# Design review: an antibody Fv against a ubiquitin Mut7-C domain-containing protein

The target was a bacterial ubiquitin Mut7-C domain-containing protein, of which this sequence may be one domain.

Target: MRVQVRLHASLRKYLPPDALDDTVVVELKPGATVADAIAALRIPPNHAKIAVVDGKQSDLEAPLEEGQQLSLFPPLAGGC

Starting Fv: VH: EVQLVESGGGLVQPGGSLRLSCAASGFTISDDYMHWVRQAPGKGLEWVASIDNLKSKTYYADSVKGRFTISADTSKNTAYLQMNSLRAEDTAVYYCARGEDANIISYWGQGTLVTVSS VL: DIQMTQSPSSLSASVGDRVTITCRASQSINLLVAWYQQKPGKAPKLLIYSNSIPYSGVPSRFSGSRSGTDFTLTISSLQPEDFATYYCQQSQSRLVTFGQGTKVEIK

Structure prediction before any mutation:
């Protein structure tokens, strides 16, 4: 399945250089979770703490579906 | 602490030019968005321009495209807004703002007033 | 171009009231909306980003939600310091648009 992943804030450093609109399409096996998408992008597990799937906050263990849009954020405590 | 200090505002005649500066401290602008947002007296917020320093890309509102130029000097940790061909409708307080993301505009300066009047 | 139509333009409320402010997007494509608070003579402050995520240090009485093209900021129990003007904001394709604002006044 293919999921569009948008990386936000400091996570943008994990984007391919030619990514458009800070977004990359990730190919995942059926039943894959948000955590699986994070791993596929080689983002360290403690760097991506907040997930939004189709505009609604989601758990990192939540399964993804074909064509969903996933936004990932680091901890945004203002001074890390 | 994070601080943004705008400067360069003032009174200018129509057709004139001004250059606004935004000196940042408490963080390094090289990986962030920097934004200019203006507010005419008694009016709402209007986005003007953004620079994505990580990707070296700029974005402009249609109302200023071709007249205004946003830039940054990362060695001075400073963003700029060059404003040319100024019009009366450009009269506003201009805020500089830091964005961790285009949707997350978390730190704002105090604003600098630009008045365009004959 | 995506426009954000904010309603109401103003409201009067008492301390302790539940207050709801709505922004409607002109299109239903995958928007992430932020909410800002601005007091007179001050710069805006970020409250909510990505529709529903509170920014660091924002009191829990502020919450955001989305239903279709309607985005909502809710203040569950209005406090004296919450009398301000509120703006929604979207940034799809890096082009930023603010709503026209909602002024919340003390009754």
């Amino acid at each position: 399945m293919r999921v569009q992943v948008r990386l936000h804030a400091s996570l943008r450093k994990y984007l391919p250089p030619d990514a458009l609109d800070d977004t990359v399409v990730v190919e995942l096996k059926p039943g894959a979770t948000v955590a699986d998408a994070i791993a596929a992008l080689r983002i360290p597990p403690n760097h991506a703490k907040i997930a939004v799937v189709d505009g609604k906050q989601s758990d990192l263990e939540a399964p993804l579906e074909e064509g969903q849009q996933l936004s990932l954020f680091p901890p945004l405590a203002g001074g890390c | 602490e994070v601080q943004l200090v705008e400067s360069g505002g003032g009174l200018v005649q129509p057709g004139g030019s001004l250059r606004l500066s935004c000196a940042a401290s408490g963080f390094t602008i090289s990986d962030d968005y920097m934004h200019w947002v203006r507010q005419a007296p008694g009016k709402g917020l209007e986005w003007v321009a953004s620079i994505d320093n990580l990707k070296s890309k700029t974005y402009y509102a249609d109302s200023v495209k071709g007249r205004f130029t946003i830039s940054a000097d990362t060695s001075k940790n400073t963003a700029y807004l060059q404003m040319n061909s100024l019009r009366a409708e450009d009269t506003a307080v201009y805020y500089c703002a830091r964005g961790e993301d285009a949707n997350i505009i978390s730190y704002w300066g105090q604003g600098t007033l630009v008045t365009v009047s004959s | 171009d995506i426009q954000m139509t904010q309603s109401p333009s103003s409201l009067s409320a008492s301390v302790g009231d539940r207050v709801t402010i709505t922004c409607r997007a002109s299109q239903s494509i995958n928007l992430l909306v932020a909410w800002y608070q601005q007091k007179p003579g001050k710069a805006p402050k970020l409250l909510i980003y990505s529709n529903s995520i509170p920014y660091s240090g924002v009191p829990s009485r502020f919450s955001g939600s989305r239903s279709g093209t309607d985005f909502t900021l809710t203040i569950s129990s209005l406090q004296p310091e919450d009398f301000a003007t509120y703006y929604c904001q979207q940034s799809q394709s890096r082009l930023v648009t603010f709503g026209q604002g909602t002024k919340v006044e003390i009754k």

The site on the target spanned helical Arg12 and Lys13, strand residues including Arg6, His8, Val52, Gln69 and Phe73, and loops carrying Asp21, Asp22, Asp54, Gly55 and the tail from Leu76 onward. Binder residues are labelled heavy or light, and numbering is sequential along each chain.

All structures and binding outcomes here were computed, not measured. Each candidate was built on the running best and compared with it.

## Candidate 1

Heavy Leu54Asp (CDR-H2) with light Tyr55Glu (CDR-L2) was predicted to impair binding severely. Heavy Leu54 had rested against target Arg12, and light Tyr55 against target Leu76. With carboxylates at both positions, the model found no reliable binding arrangement. Lost nonpolar contact may have been responsible, but the two mutations could not be separated. The starting design stayed.

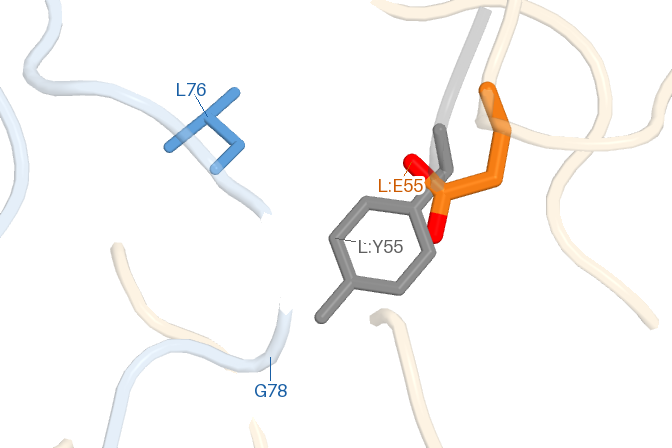
Light Tyr55Glu beside target Leu76 and Gly78, with the old side chain gray, the new one orange and target residues blue. Throughout, dashed lines are the polar contacts of just the one model drawn; the text goes by what most predictions agree on, which may be fewer bonds.

## Candidate 2

Heavy Tyr33Gly (CDR-H1) with heavy Leu54Tyr ranked about level with the running best and was not kept. Glycine gave up the contact with target Arg12, while heavy Tyr54 lay against target Arg12 and Lys13 and hydrogen-bonded to their backbone. Heavy Asp31 lost its hold on both residues. The new ring may have offset these losses.

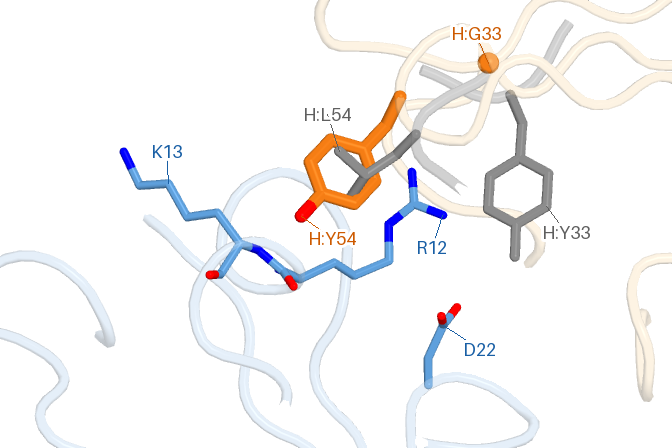
Heavy Leu54Tyr and Tyr33Gly with target Arg12, Lys13 and Asp22.

## Candidate 3

Heavy Asp31Gly (CDR-H1) with light Arg94Gly (CDR-L3) was predicted to be tolerated, with no gain to carry forward. Heavy Asp31 had formed a salt bridge with target Lys13. Light Arg94 had formed one with target Asp22, but also sat near the positive target Arg6. The glycines made neither bridge, suggesting that these pairs contributed little on balance.

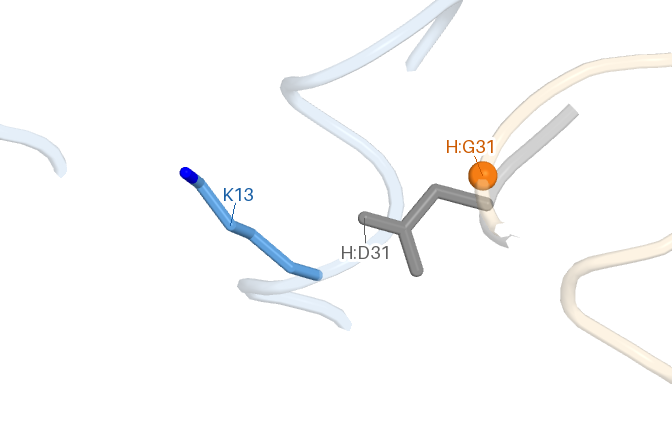
Heavy Asp31Gly beside target Lys13.

## Candidate 4

Predicted binding was far weaker with heavy Asp101His (CDR-H3) and light Ile53Glu (CDR-L2), and both were dropped. Heavy Asp101 had hydrogen-bonded to target His8, and light Ile53 had sat against target Ile50 and Val52. No dependable complex emerged. A bulkier ring beside His8 or a charge against the hydrophobic pair could each account for that.

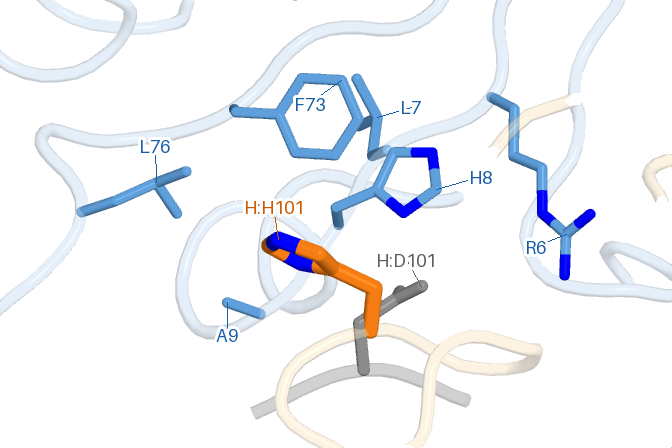
Heavy Asp101His with target Arg6, Leu7, His8, Ala9, Phe73 and Leu76.

## Candidate 5

Heavy Asp32Ala (CDR-H1) with heavy Asp52Gln (CDR-H2) ranked far worse and was discarded. Heavy Asp32 had only grazed target Arg12, whereas heavy Asp52 had formed a salt bridge with it, despite the nearby negative charge of target Asp22. The model could not place the candidate with any certainty. Neutralizing the bridge was the likelier cause, though both mutations removed charge near Arg12.

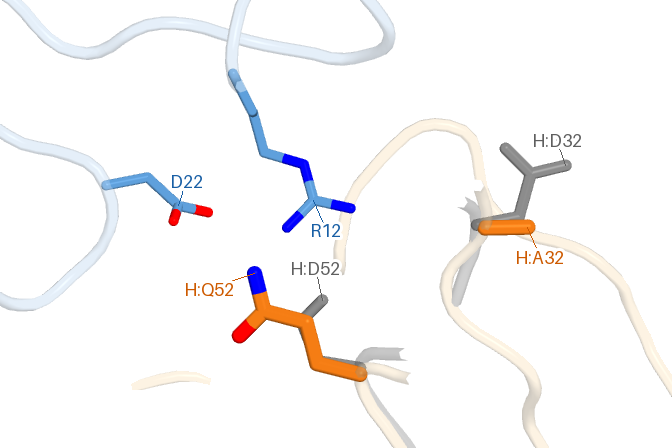
Heavy Asp52Gln and Asp32Ala near target Arg12 and Asp22, with the variant laid onto the earlier design's pose.

## Candidate 6

Heavy Asp52Gln with heavy Lys55Leu (CDR-H2) was predicted to be very damaging, so the running best stood. Heavy Lys55 had only brushed the target around Arg12, Pro16 and Asp22. Again no clear binding mode formed. Asp52Gln was common to this candidate and the previous one, which strengthened the case for its salt bridge with target Arg12 without isolating it.

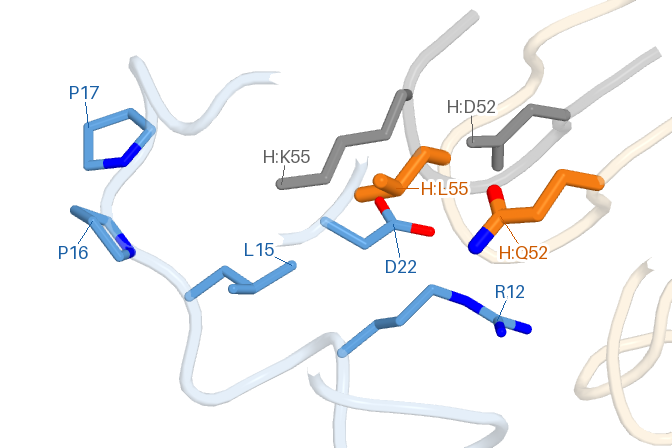
Heavy Lys55Leu and Asp52Gln with target Arg12, Leu15, Pro16, Pro17 and Asp22.

## Candidate 7

Heavy Asn103Asp with heavy Tyr107Asn, both in CDR-H3, was predicted to improve binding, and this became the running best. Heavy Asn103 had made no lasting contact, but the similarly sized aspartate formed a salt bridge with target Arg6. Position 107 lost a faint contact with target Gly78. Elsewhere, light Tyr55 settled against target Gly78, and light Arg66 hydrogen-bonded to the backbone of target Asp54. The new charge pair was the most plausible source of the gain, though it was not tested alone.

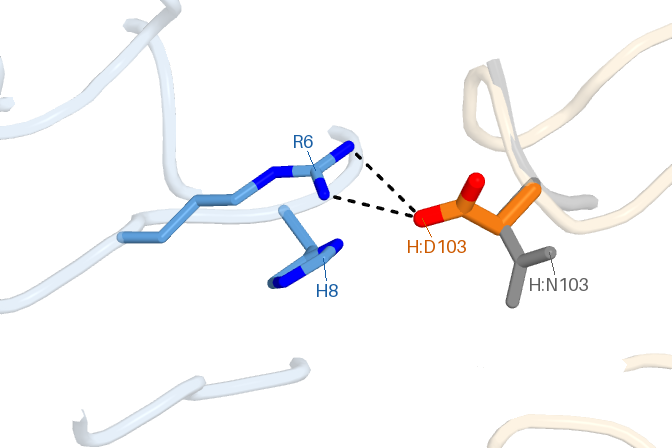
Heavy Asn103Asp beside target Arg6 and His8.

## Candidate 8

Heavy Tyr33Ser with heavy Leu54Tyr left predicted binding about the same and was not adopted. Heavy Tyr33 had by now both lain against target Arg12 and hydrogen-bonded to it, and serine did neither. Heavy Tyr54 maintained the contact that leucine had made with that arginine. As in candidate 2, a ring at 54 may have compensated for one removed at 33.

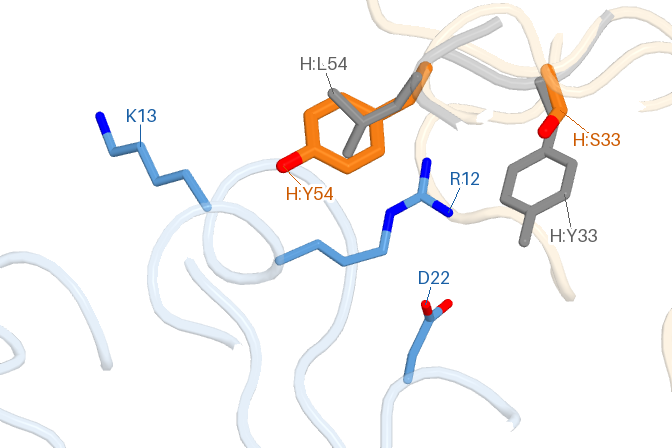
Heavy Leu54Tyr and Tyr33Ser with target Arg12, Lys13 and Asp22.

## Candidate 9

With heavy Asp101Asn and light Arg94Tyr, the Fv was predicted to bind more weakly, and neither was retained. Heavy Asn101 still hydrogen-bonded to target His8 and also reached target Arg6 and the Leu7 backbone. Light Tyr94 stayed against target Asp21 but could not form the salt bridge to Asp22. The pose shifted, and light-chain contacts with target Gly55, Gln69 and Leu76 were lost. Since light Arg94 had seemed dispensable in candidate 3, the lost charge at heavy 101 or the new ring at light 94 was more suspect.

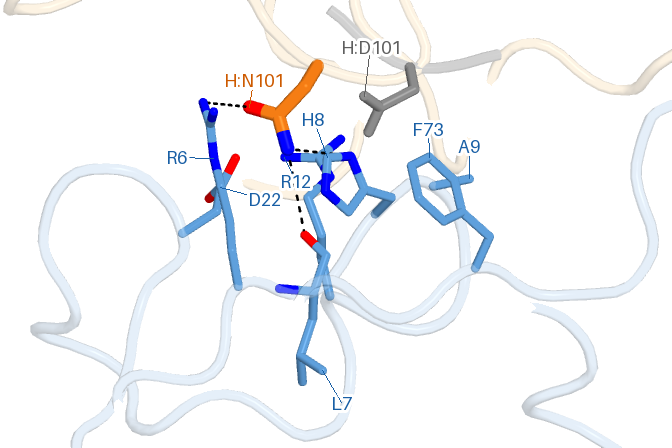
Heavy Asp101Asn with target Arg6, Leu7, His8, Ala9, Arg12, Asp22 and Phe73.

## Candidate 10

Heavy Asp31Glu with light Ser50Asp (CDR-L2) ranked far below the running best and was set aside. Heavy Asp31 had paired with target Lys13, and light Ser50 had sat against target Phe73. The candidate yielded no trustworthy pose. Glutamate preserved the charge at a position that had tolerated glycine, so a carboxylate pressed against the phenyl ring seemed the likelier problem.

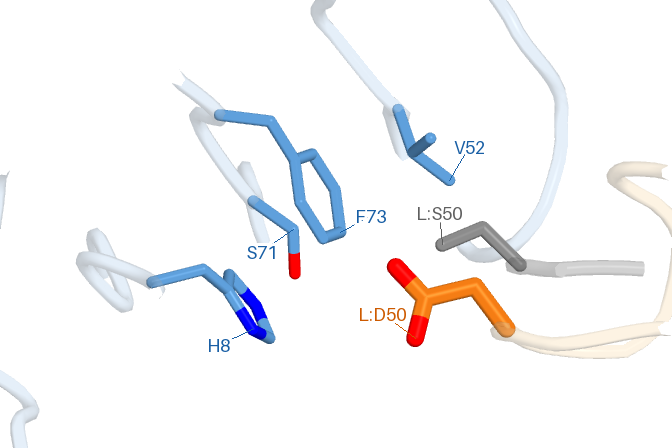
Light Ser50Asp with target His8, Val52, Ser71 and Phe73.

## Candidate 11

Light Leu32Tyr (CDR-L1) alone was predicted to impair binding and was rejected. Leucine had only skimmed the target's strands, whereas tyrosine pressed against target Arg6 and His8 and hydrogen-bonded to Gln69 and Ser71. However, light Asn30, Asn51 and Ile53 lost contacts with target Gln69, Gly55 and Gln57, respectively. The larger ring may have gained its own contacts at its neighbours' expense.

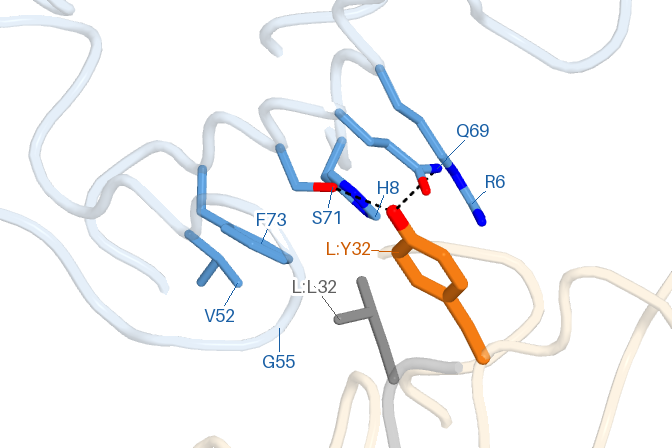
Light Leu32Tyr with target Arg6, His8, Val52, Gly55, Gln69, Ser71 and Phe73.

## Candidate 12

Heavy Tyr33Leu on its own ranked worse, so the tyrosine stayed. Leucine scarcely reached target Arg12, losing both the close contact and the hydrogen bond. An aromatic ring suits the flat, charged end of arginine, and here there was no tyrosine at heavy 54 to compensate, which may explain the contrast with candidates 2 and 8.

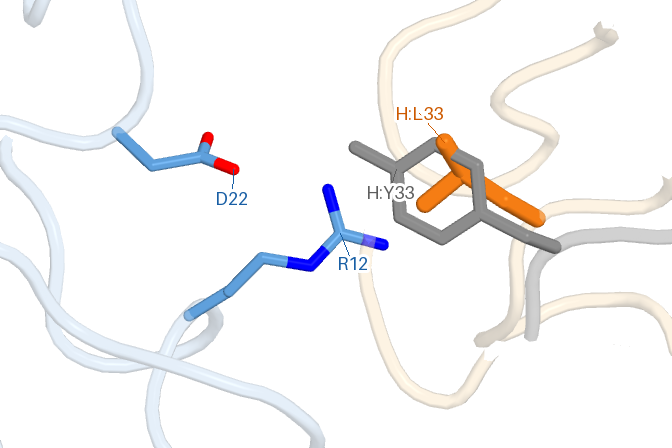
Heavy Tyr33Leu beside target Arg12 and Asp22.

## Candidate 13

Predicted binding was much weaker with heavy Asp103Trp, which was not kept. The mutation removed the salt bridge partner of target Arg6, and the model no longer settled on a binding mode. Neutral asparagine had supported a complex in the starting design, so the bulk of tryptophan probably mattered as well as the lost charge.

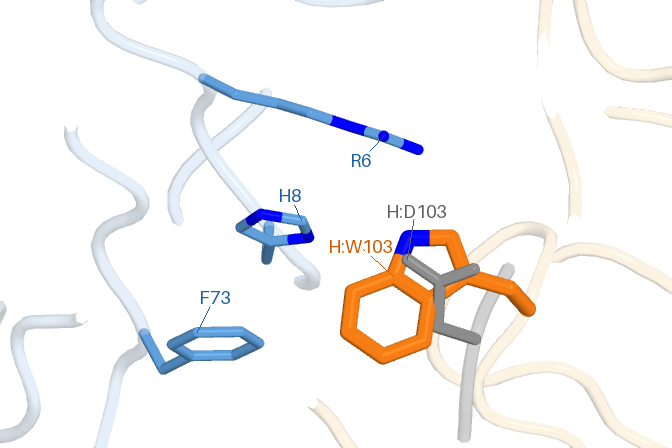
Heavy Asp103Trp with target Arg6, His8 and Phe73.

## Candidate 14

Heavy Asp103Asn with the light framework mutation Tyr49Gly was predicted to be damaging, leaving the running best unchanged. Asparagine made only glancing contact with target Arg6 and His8 in place of the salt bridge. Glycine left nothing where light Tyr49 had covered target Phe73 and Leu76. Either loss could have contributed.

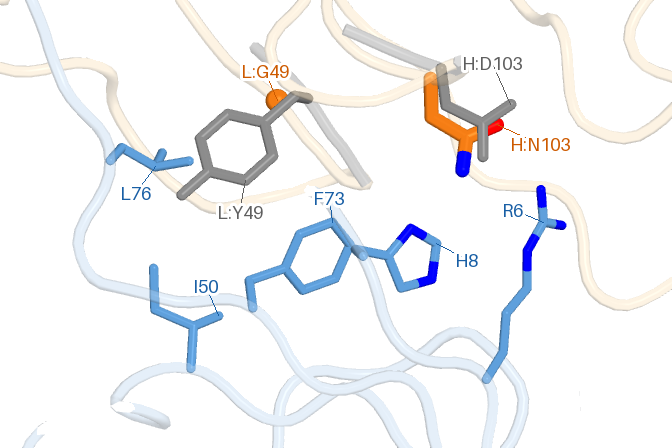
Heavy Asp103Asn and light Tyr49Gly with target Arg6, His8, Ile50, Phe73 and Leu76.

## Candidate 15

Heavy Leu54Tyr with light Ser93Arg (CDR-L3) was predicted to be advantageous, and both entered the running best. Heavy Tyr54 lay against target Arg12 as leucine had, this time with heavy Tyr33 still present. Light position 93 made no persistent contact before or after, and light Arg94 lost a hydrogen bond to the target Asp21 backbone. A second ring may suit the arginine, but the contacts did not explain the gain or assign it to either mutation.

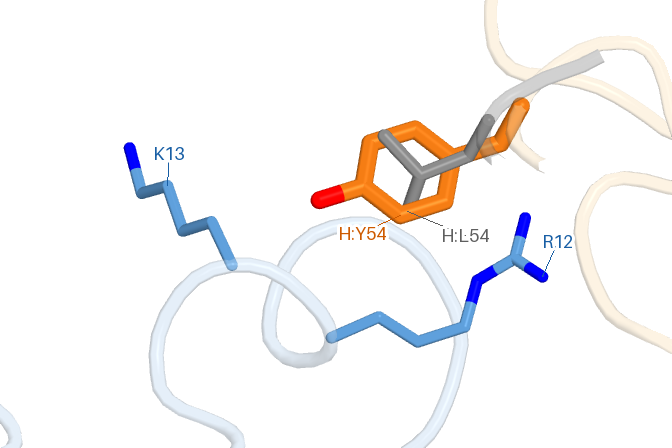
Heavy Leu54Tyr beside target Arg12 and Lys13.

## Candidate 16

Light Tyr55Asp alone ranked better and became the running best. Tyrosine had rested on target Ala77 and Gly78, while aspartate hydrogen-bonded to the backbone of Gly79. Heavy Glu100 also gained a hydrogen bond to the target Gly78 backbone. Glycines leave their backbone exposed, which probably suited a short hydrogen-bond acceptor. Negative charge here was thus unlikely to be the whole problem in candidate 1, where the longer glutamate, the accompanying heavy Leu54Asp or the earlier background may have mattered.

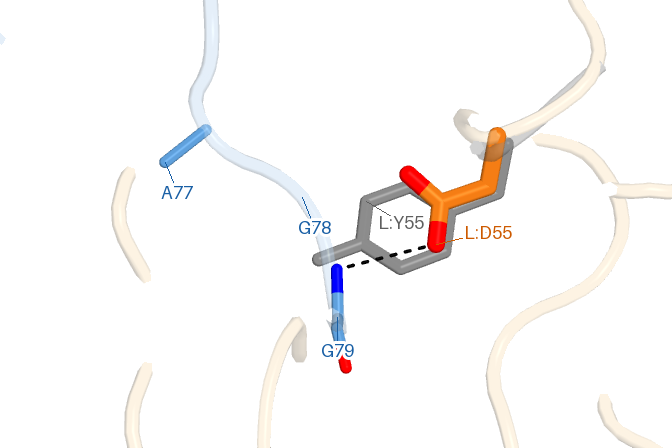
Light Tyr55Asp with target Ala77, Gly78 and Gly79.

## Candidate 17

Heavy Ser56Gly (CDR-H2) with light Ile29Ser (CDR-L1) made no clear difference to predicted binding and was not carried forward. Neither position engaged the target consistently before or after mutation, which fitted the neutral result.

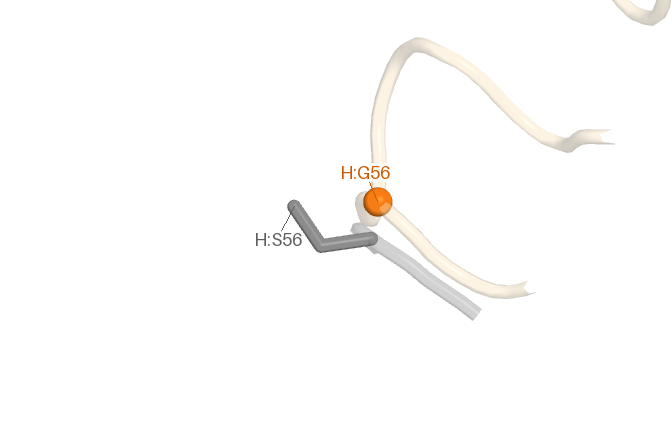
Heavy Ser56Gly, with no target residue close enough to be drawn.

## The final design

Candidate 16 was the best overall and was predicted to bind far more tightly than the start, with a well-defined modelled interface. It carried heavy Leu54Tyr, Asn103Asp and Tyr107Asn, and light Tyr55Asp and Ser93Arg.

Final Fv: VH: EVQLVESGGGLVQPGGSLRLSCAASGFTISDDYMHWVRQAPGKGLEWVASIDNYKSKTYYADSVKGRFTISADTSKNTAYLQMNSLRAEDTAVYYCARGEDADIISNWGQGTLVTVSS VL: DIQMTQSPSSLSASVGDRVTITCRASQSINLLVAWYQQKPGKAPKLLIYSNSIPDSGVPSRFSGSRSGTDFTLTISSLQPEDFATYYCQQSQRRLVTFGQGTKVEIK

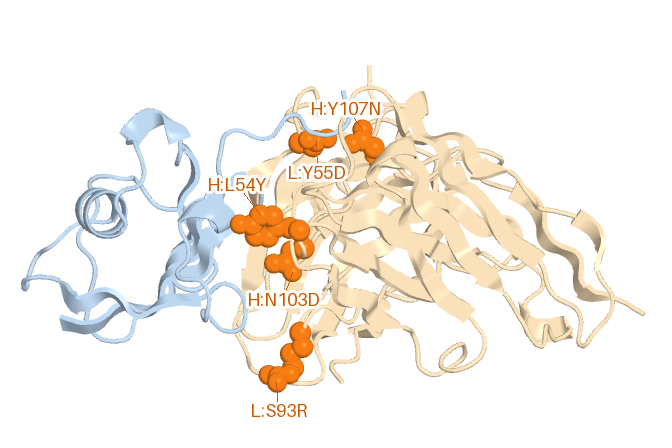
The whole final complex, with the target pale blue, the binder pale orange and side chains that differ from the start as orange spheres.

## What this target wants from a binder

The predictions favored short acidic side chains facing the target's basic and polar groups: heavy Asp52 at target Arg12, heavy Asp103 at Arg6 and heavy Asp101 at His8. Around target Arg12 they also favored tyrosines at heavy 33 and 54. Along the target's tail they favored backbone hydrogen bonds from light Asp55 and heavy Glu100, and light Tyr55Asp was the only improvement isolated by a single mutation.

The target's hydrophobic face appeared to prefer uncharged partners, with heavy Ile104 on Phe73, light Tyr49 on Leu76, and serine and isoleucine retained at light 50 and 53. Heavy Asp31 and light Arg94 seemed less important, despite their salt bridges.

The predictions disfavored tryptophan at heavy 103, tyrosine at light 32 and leucine at heavy 33. On the less certain evidence of paired mutations, they also argued against neutralizing heavy Asp52 or Asp101, placing an acid at heavy 54, and putting carboxylates against target Phe73, Ile50 or Val52.